The target is GrpE, a heat shock protein, here in a version from environmental samples. Its site is a helical surface of hydrophobic side chains bordered by charged ones, and a 73-residue minibinder starts with two helices against it.

Target sequence: MATTIDELNDLLEKEKQKSLRLLADYQNLEKQTIDRINARSDKIILDFLIVYEDFIRAKDAYEKEGGNVDSLNSIIKNMETILDRYEVKPIEAEGKKLDPKLHEVVQEIVNNDHEEGTIVKEIAKGYIIRDEVMKYSKVCVSKKLIKK

Starting binder: DDEDGDDHDFPDSILVRILRRMSEIVYDNDPHDPLLLELHSALEAIYRLVSRNDSGDVVSAFEDFLSDDDDDD

Predicted starting complex, target first:
Amino acid sequence: MATTIDELNDLLEKEKQKSLRLLADYQNLEKQTIDRINARSDKIILDFLIVYEDFIRAKDAYEKEGGNVDSLNSIIKNMETILDRYEVKPIEAEGKKLDPKLHEVVQEIVNNDHEEGTIVKEIAKGYIIRDEVMKYSKVCVSKKLIKK
Amino acid sequence: DDEDGDDHDFPDSILVRILRRMSEIVYDNDPHDPLLLELHSALEAIYRLVSRNDSGDVVSAFEDFLSDDDDDD
């Protein structure tokens, strides 16, 4: 009977739609699980970035005194290799237009040499981990003098 | 309070801060975390550098962290 064939086709279509929904649910659950694992790692990375930045400051101070920094640079490169493997990227800020998703304004500098909202100086480096901002860049932006 | 005109010290206060932060990273987290195990190579290298600088008390405190897998029984 033609009705029996139509019923089988309806059941097949319903099963296809259920399978697509289950695939979507699985993908959502997988993402949530990965997000939890990443949050744990990201906390460790954020704490390690403090060590990394302090170590660079120590290297810069020693270099200013005329010290040989080859050993320190080797250690910095090791740290950077690990950070790169975990997809840690510095935020480029200087010369860019302010993006509130990436940058935190700590000072506005009044001048007319740049378009309003242009970053003129990076005060502290920000970081992205896997396309998520973990630490905002701290920046100074240009602000135009407003006249009547 | 920092203008003694003498910058030839490797800044011991920065190294002490680095070593204490590294110790916090280890104690606040699962010692078997894969990322922490990867970081161990960098932390060990920093420790060796500091040991060459003879920062006694800080070096001793940090040695406990680096030698936790040196147990031969």

Every structure and outcome here is computed from modelled interfaces, not measured. Each mutant is made from the current lead, initially the starting binder, and compared with it.

## Phe10 and Glu38

Binder Phe10 rests on target Ala58, while Glu38 forms a salt bridge with target Arg85 and a hydrogen bond with Tyr86. What should F10M+E38V do to binding?

It is predicted to weaken it greatly. No reliable bound structure emerges. Valine cannot make glutamate's polar bonds, which may be the cause.

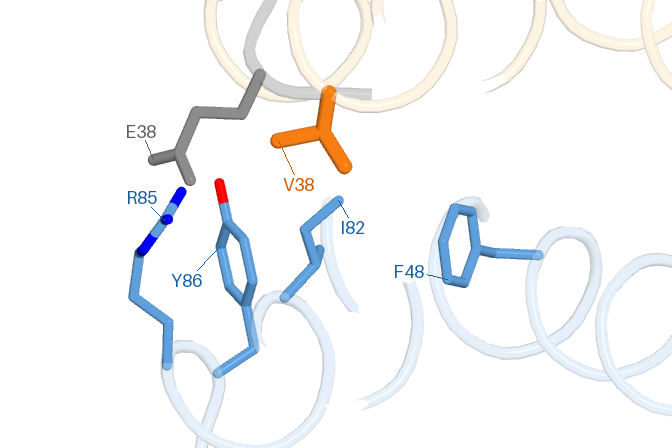
E38V near target Arg85 and Tyr86, with the old side chain gray, the new one orange and target residues blue. In every panel, a dashed line is a polar contact in that particular model; the discussion ignores those that don't recur across predictions.

## Both interface helices

Binder Phe10, Pro11 and Met22 touch target Ala58, Ala61 and Val51 respectively, and Leu49 meets Phe55 and Leu72. How would binding shift with F10R+P11A+M22Y+L49V?

It would likely weaken. Ala11 reaches target Tyr62, but Arg10 and Val49 find no steady partner, and Tyr22 only grazes Phe48 and Val51. Lost hydrophobic packing is a plausible reason.

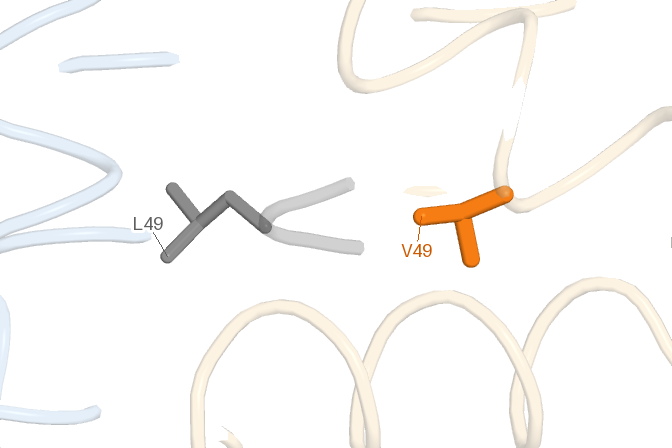
L49V, with the old binder laid onto the new pose and no target residue close enough to draw.

## Three charges and a leucine

Binder Arg17 pairs with target Asp54, Glu38 with Arg85, and Leu49 lies against Phe55 and Leu72; Asp7 has no steady contact. Does D7E+R17H+E38L+L49T hold on more tightly?

Seemingly not: its predicted grip loosens sharply, with no dependable placement. Giving up both salt bridges could explain it.

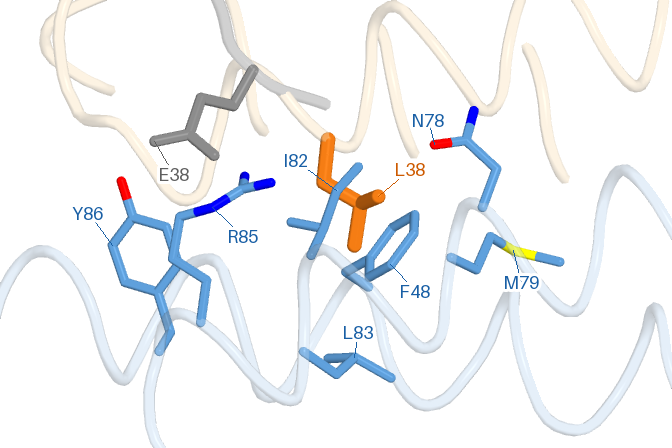
E38L laid onto the earlier pose, near target Ile82, Arg85 and Tyr86.

## Phe10, Pro11, Ala42 and Asp69

Binder Phe10 and Pro11 touch target Ala58 and Ala61, Ala42 skims the patch around Met79, and Asp69 has no partner. Should F10P+P11A+A42V+D69V bind worse?

No, it is predicted to bind better and becomes the current lead. Val42 settles against target Met79, Ala11 meets Tyr62, and Leu15 gains Phe55 and Ala58. Pro10 only brushes Glu65, and Val69 stays clear. Valine plausibly fills space that alanine left empty, though no change is tested alone.

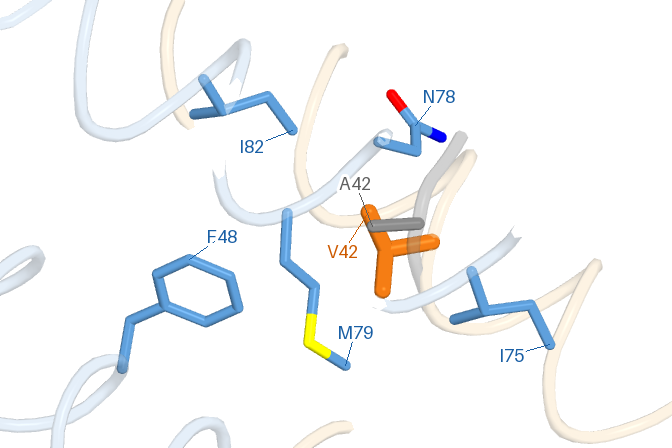
A42V among target Phe48, Ile75, Met79 and Ile82.

## Ile14 and Met22

Binder Ile14 started against target Asp54 and Ala58, and Met22 now touches Phe48 and Val51. Does I14M+M22L improve binding?

Yes, predicted binding goes up, and both changes carry forward. Met14 lies along target Arg57 and Ala58, while Leu22 keeps its predecessor's partners. Flexible methionine may suit arginine's long stem, and leucine may fit its hydrophobic spot more snugly.

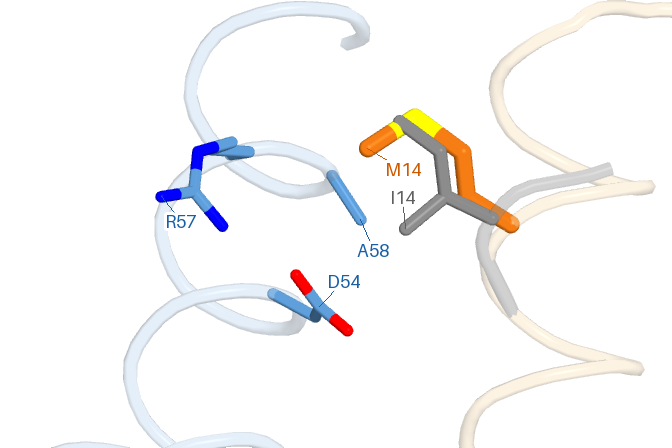
I14M beside target Asp54, Arg57 and Ala58.

## Leu22 and Ile25

Binder Leu22 sits on target Phe48 and Val51, and Ile25 on Asp47. Can we order L22F+I25K without losing binding?

No, binding is expected to drop steeply. Lys25 gains a salt bridge to target Asp47, but the binder shifts: Phe22 leaves Val51, and Ala11 and Met14 lose their contacts. The ring may be too bulky here.

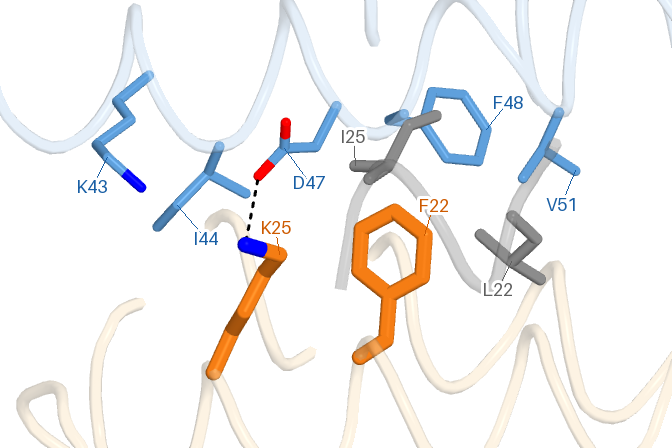
L22F+I25K near target Asp47, Phe48 and Val51, with the old binder laid onto the new pose.

## Ala11 and Glu38

Binder Ala11 touches target Tyr62, while Glu38 rests on Ile82 and pairs with Arg85. What would you expect from A11I+E38F?

Probably much weaker binding, as the model finds no convincing complex. Losing the charge opposite target Arg85 is again a suspect, although isoleucine could contribute.

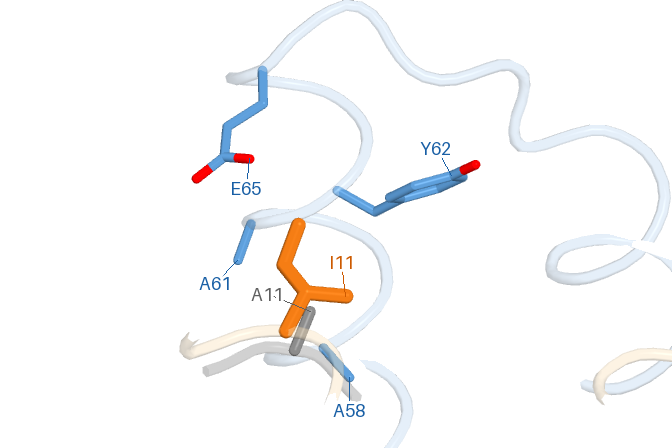
A11I near target Ala61, Tyr62 and Glu65.

## Met14 and three leucines

Binder Met14 contacts target Arg57 and Ala58, Leu15 contacts Phe55 and Tyr62, Leu39 meets Phe48, and Leu49 meets Leu72 and Ile75. How would binding respond to M14Y+L15Y+L39T+L49M?

It would likely fall a long way, and the binding mode becomes uncertain. Adjacent tyrosines may crowd the first helix, while threonine offers target Phe48 less hydrophobic surface.

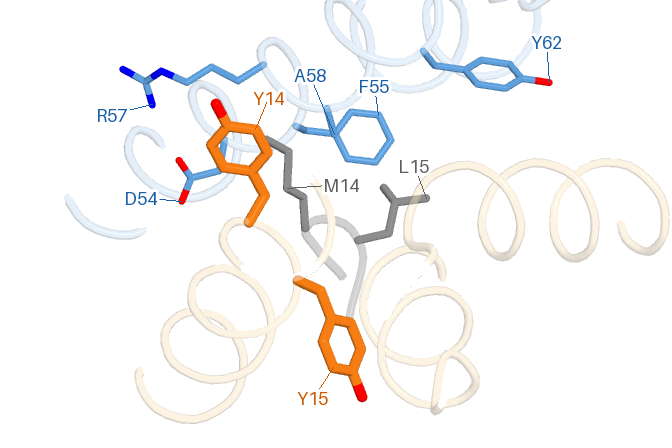
M14Y+L15Y near target Phe55, Arg57, Ala58 and Tyr62.

## Leu15, Ile25, Asn29 and Val42

Binder Leu15 touches target Phe55 and Tyr62; Ile25, Asn29 and Val42 touch Asp47, Ile44 and Met79 respectively. Is L15M+I25W+N29V+V42Y a tighter binder?

Apparently not; it is modelled as far weaker, with no trustworthy pose. The large rings may not fit, but there are no contacts to confirm that.

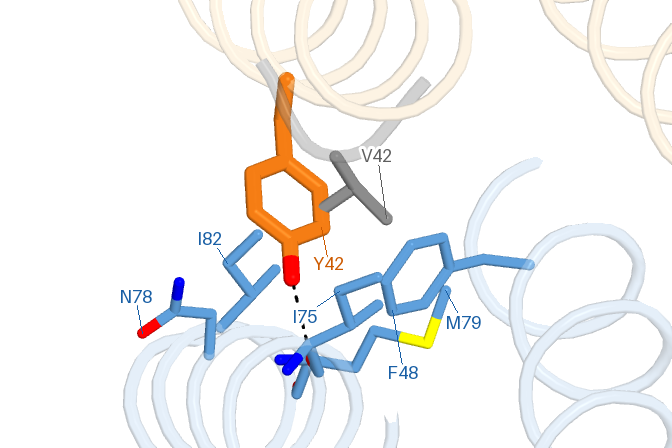
V42Y among target Phe48, Ile75, Met79 and Ile82.

## Around target Phe55

Binder Leu15 and Ile46 both touch target Phe55, Asp12 hydrogen-bonds to Tyr62, and Pro34 grazes Tyr86. Should D12T+L15I+P34W+I46V bind worse than the current lead?

Yes, far worse by prediction. Ile15 touches only target Ala58 and Val46 only Ile75, Thr12 loses the hydrogen bond, and Trp34 adds little. Retreating from Phe55 and Tyr62 is the likely cost.

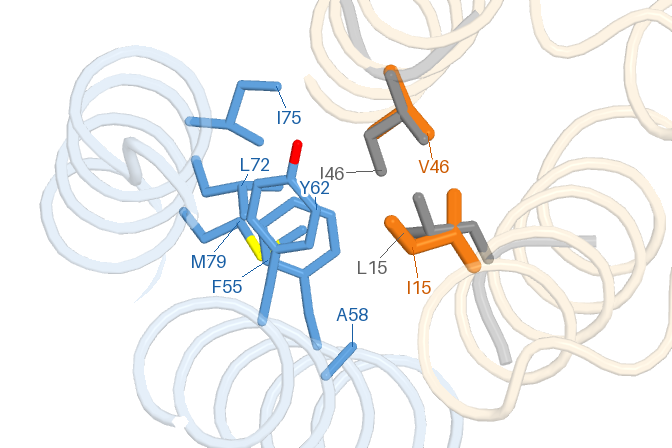
L15I+I46V around target Phe55, Ala58, Tyr62 and Ile75.

## Two leucines and two arginines

Binder Leu15 meets target Phe55 and Tyr62, Arg21 meets Val51, Leu35 nestles among Ile44, Ile45 and Tyr86, and Arg52 hydrogen-bonds to Ser71. Does L15F+R21H+L35D+R52N help?

No, computed binding is much worse. Phe15 and His21 still make contact, but Asn52 does not, and Asp35 keeps target Tyr86 while losing both isoleucines. A charge probably suits that hydrophobic spot poorly.

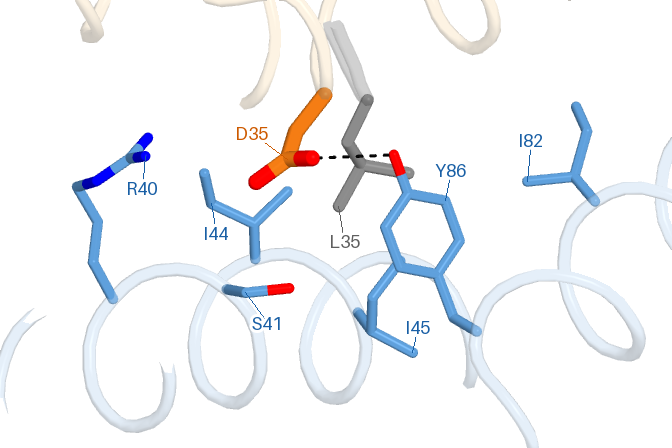
L35D near target Ile44, Ile45 and Tyr86.

## Leu35 and Leu39

Binder Leu35 touches target Ile44, Ile45 and Tyr86, with Leu39 on Phe48. Is L35F+L39A safe to order?

No, binding likely drops. Phe35 extends to target Phe48 and Ile82 but loses the backbone hydrogen bond to Tyr86, and Ala39 hardly reaches Phe48. The ring apparently cannot make up for these losses.

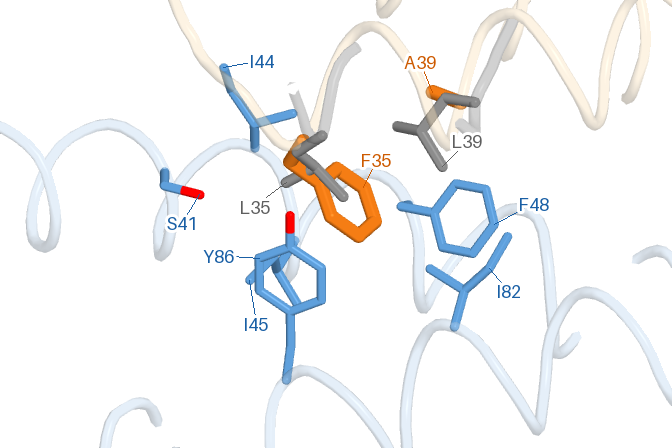
L35F+L39A beside target Ile44, Ile45, Phe48 and Tyr86.

## Leu36 and outlying positions

Binder Leu36 leans on target Ile44, while Asp9, Val59 and Ser67 have no steady partners. What should D9T+L36I+V59T+S67R do?

It is predicted to strengthen binding, and becomes the current lead. Ile36 stays on target Ile44, Thr9 brushes Glu65, and the others remain away from the target. Removing an acid near Glu65 might help, but the contacts do not really explain the gain.

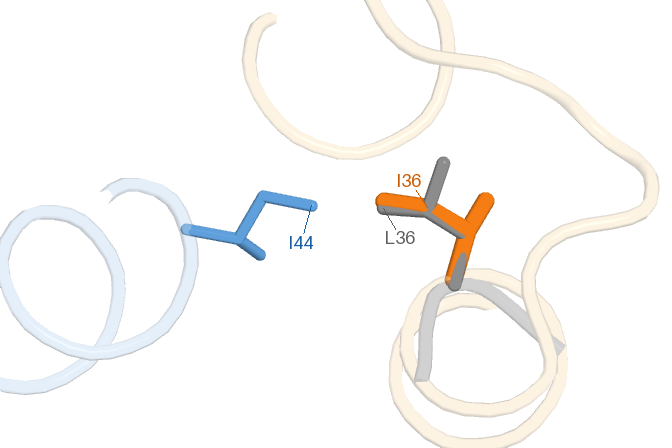
L36I against target Ile44.

## Ala11, Arg21, Ile25 and Glu38

Binder Ala11 touches target Tyr62, Arg21 lies over Ile50 and Val51, Ile25 meets Asp47, and Glu38 pairs with Arg85. Where would A11S+R21Y+I25M+E38I take binding?

Sharply down, in the prediction, without a credible docked structure. Once more a hydrophobic residue replaces Glu38, which points toward the lost salt bridge.

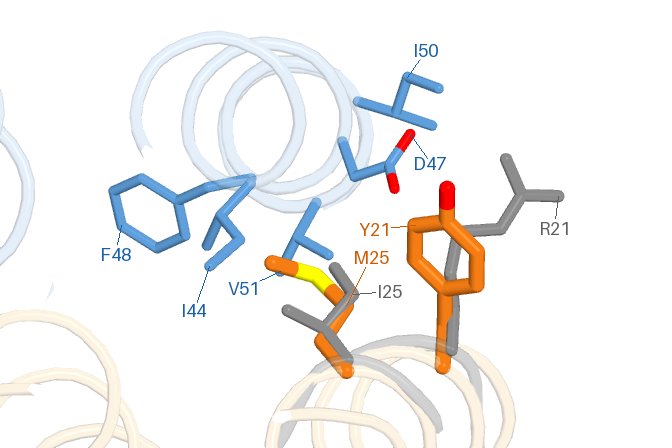
R21Y+I25M near target Asp47, Ile50 and Val51.

## Ala11 and Ile18

Binder Ala11 contacts target Tyr62, and Ile18 contacts Asp54 and Phe55. Does A11L+I18L grip harder?

Seemingly not; its predicted grip stays similar, so the current lead remains. Leu11 adds target Leu72 and Leu18 adds Val51, but Asp12 and Leu15 lose Tyr62, and Met14 loses Arg57. Gains and losses may cancel.

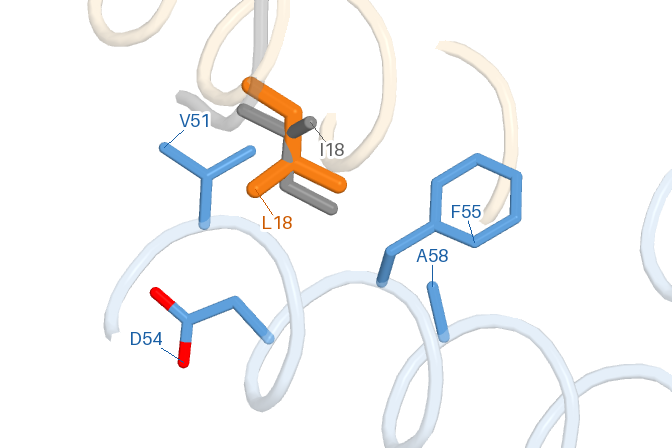
I18L among target Val51, Asp54, Phe55 and Ala58.

## Thr9, Met14, Leu35 and Glu38

Binder Thr9 skims target Glu65, Met14 meets Arg57 and Ala58, Leu35 sits by Ile44, Ile45 and Tyr86, and Glu38 pairs with Arg85. Should T9H+M14F+L35W+E38W bind worse?

Yes, it is expected to be far worse, and its placement is unresolved. Tryptophans a helical turn apart may crowd the site, besides removing the salt bridge.

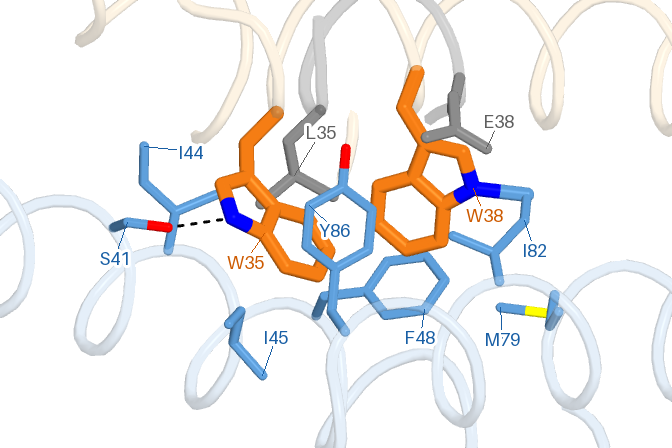
L35W+E38W near target Ile44, Phe48, Ile82 and Tyr86.

## Leu15, Arg21, Val42 and Leu49

Binder Leu15 touches target Phe55 and Tyr62, Arg21 touches Ile50 and Val51, Val42 meets Met79, and Leu49 meets Leu72 and Ile75. Does L15F+R21Y+V42I+L49F bind better?

No, predicted binding stays about the same, and the changes are not kept. Phe15 and Phe49 both reach target Tyr62 and Leu72, Ile42 adds Asn78 and Ile82, and Tyr21 keeps the same partners. Asp12 loses its hydrogen bond, perhaps offsetting the extra packing. L15F and R21Y are tolerated here, so their earlier partners may have caused those losses.

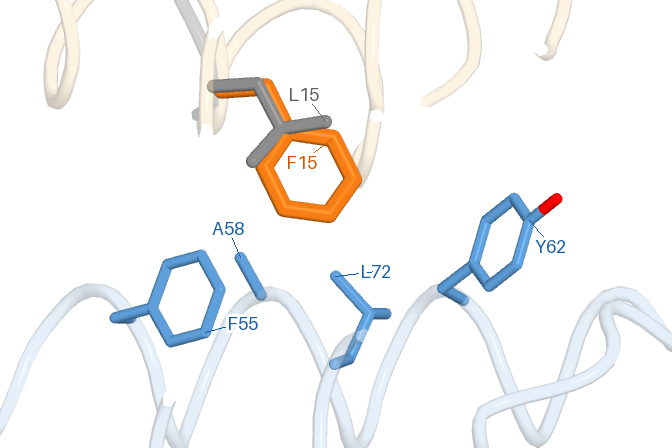
L15F among target Phe55, Ala58, Tyr62 and Leu72.

## What the predictions favor

The best design combines F10P+P11A+A42V+D69V, I14M+M22L and D9T+L36I+V59T+S67R. It has a confidently modelled interface and is predicted to bind far better than the start.

Final binder: DDEDGDDHTPADSMLVRILRRLSEIVYDNDPHDPLILELHSVLEAIYRLVSRNDSGDVTSAFEDFLRDVDDDD

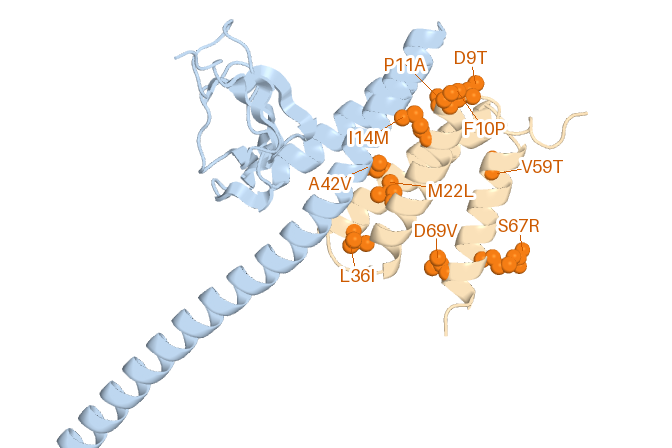
The final complex, with the target pale blue, the binder pale orange and side chains that differ from the start as orange spheres.

Since changes always came in groups, single-position preferences are inferences. The predictions favor medium-sized hydrophobic side chains on the binder: Met14 along target Arg57 and Ala58; Leu15, Ile18 and Ile46 around Phe55; Leu22 and Leu39 on Phe48; Leu35 by Ile44 and Ile45; Val42 on Met79; and Leu49 by Leu72 and Ile75. They also favor keeping binder Glu38 opposite target Arg85, since every mutant replacing it fares far worse, and perhaps Asp12 bonded to Tyr62.

They disfavor aromatic rings at binder positions 14, 22, 35 and 42, a charge at 35, and smaller residues at 39, 46 and 49. Rings can be tolerated at 15, 21 and 49, but extra contacts alone do not bring better predicted binding.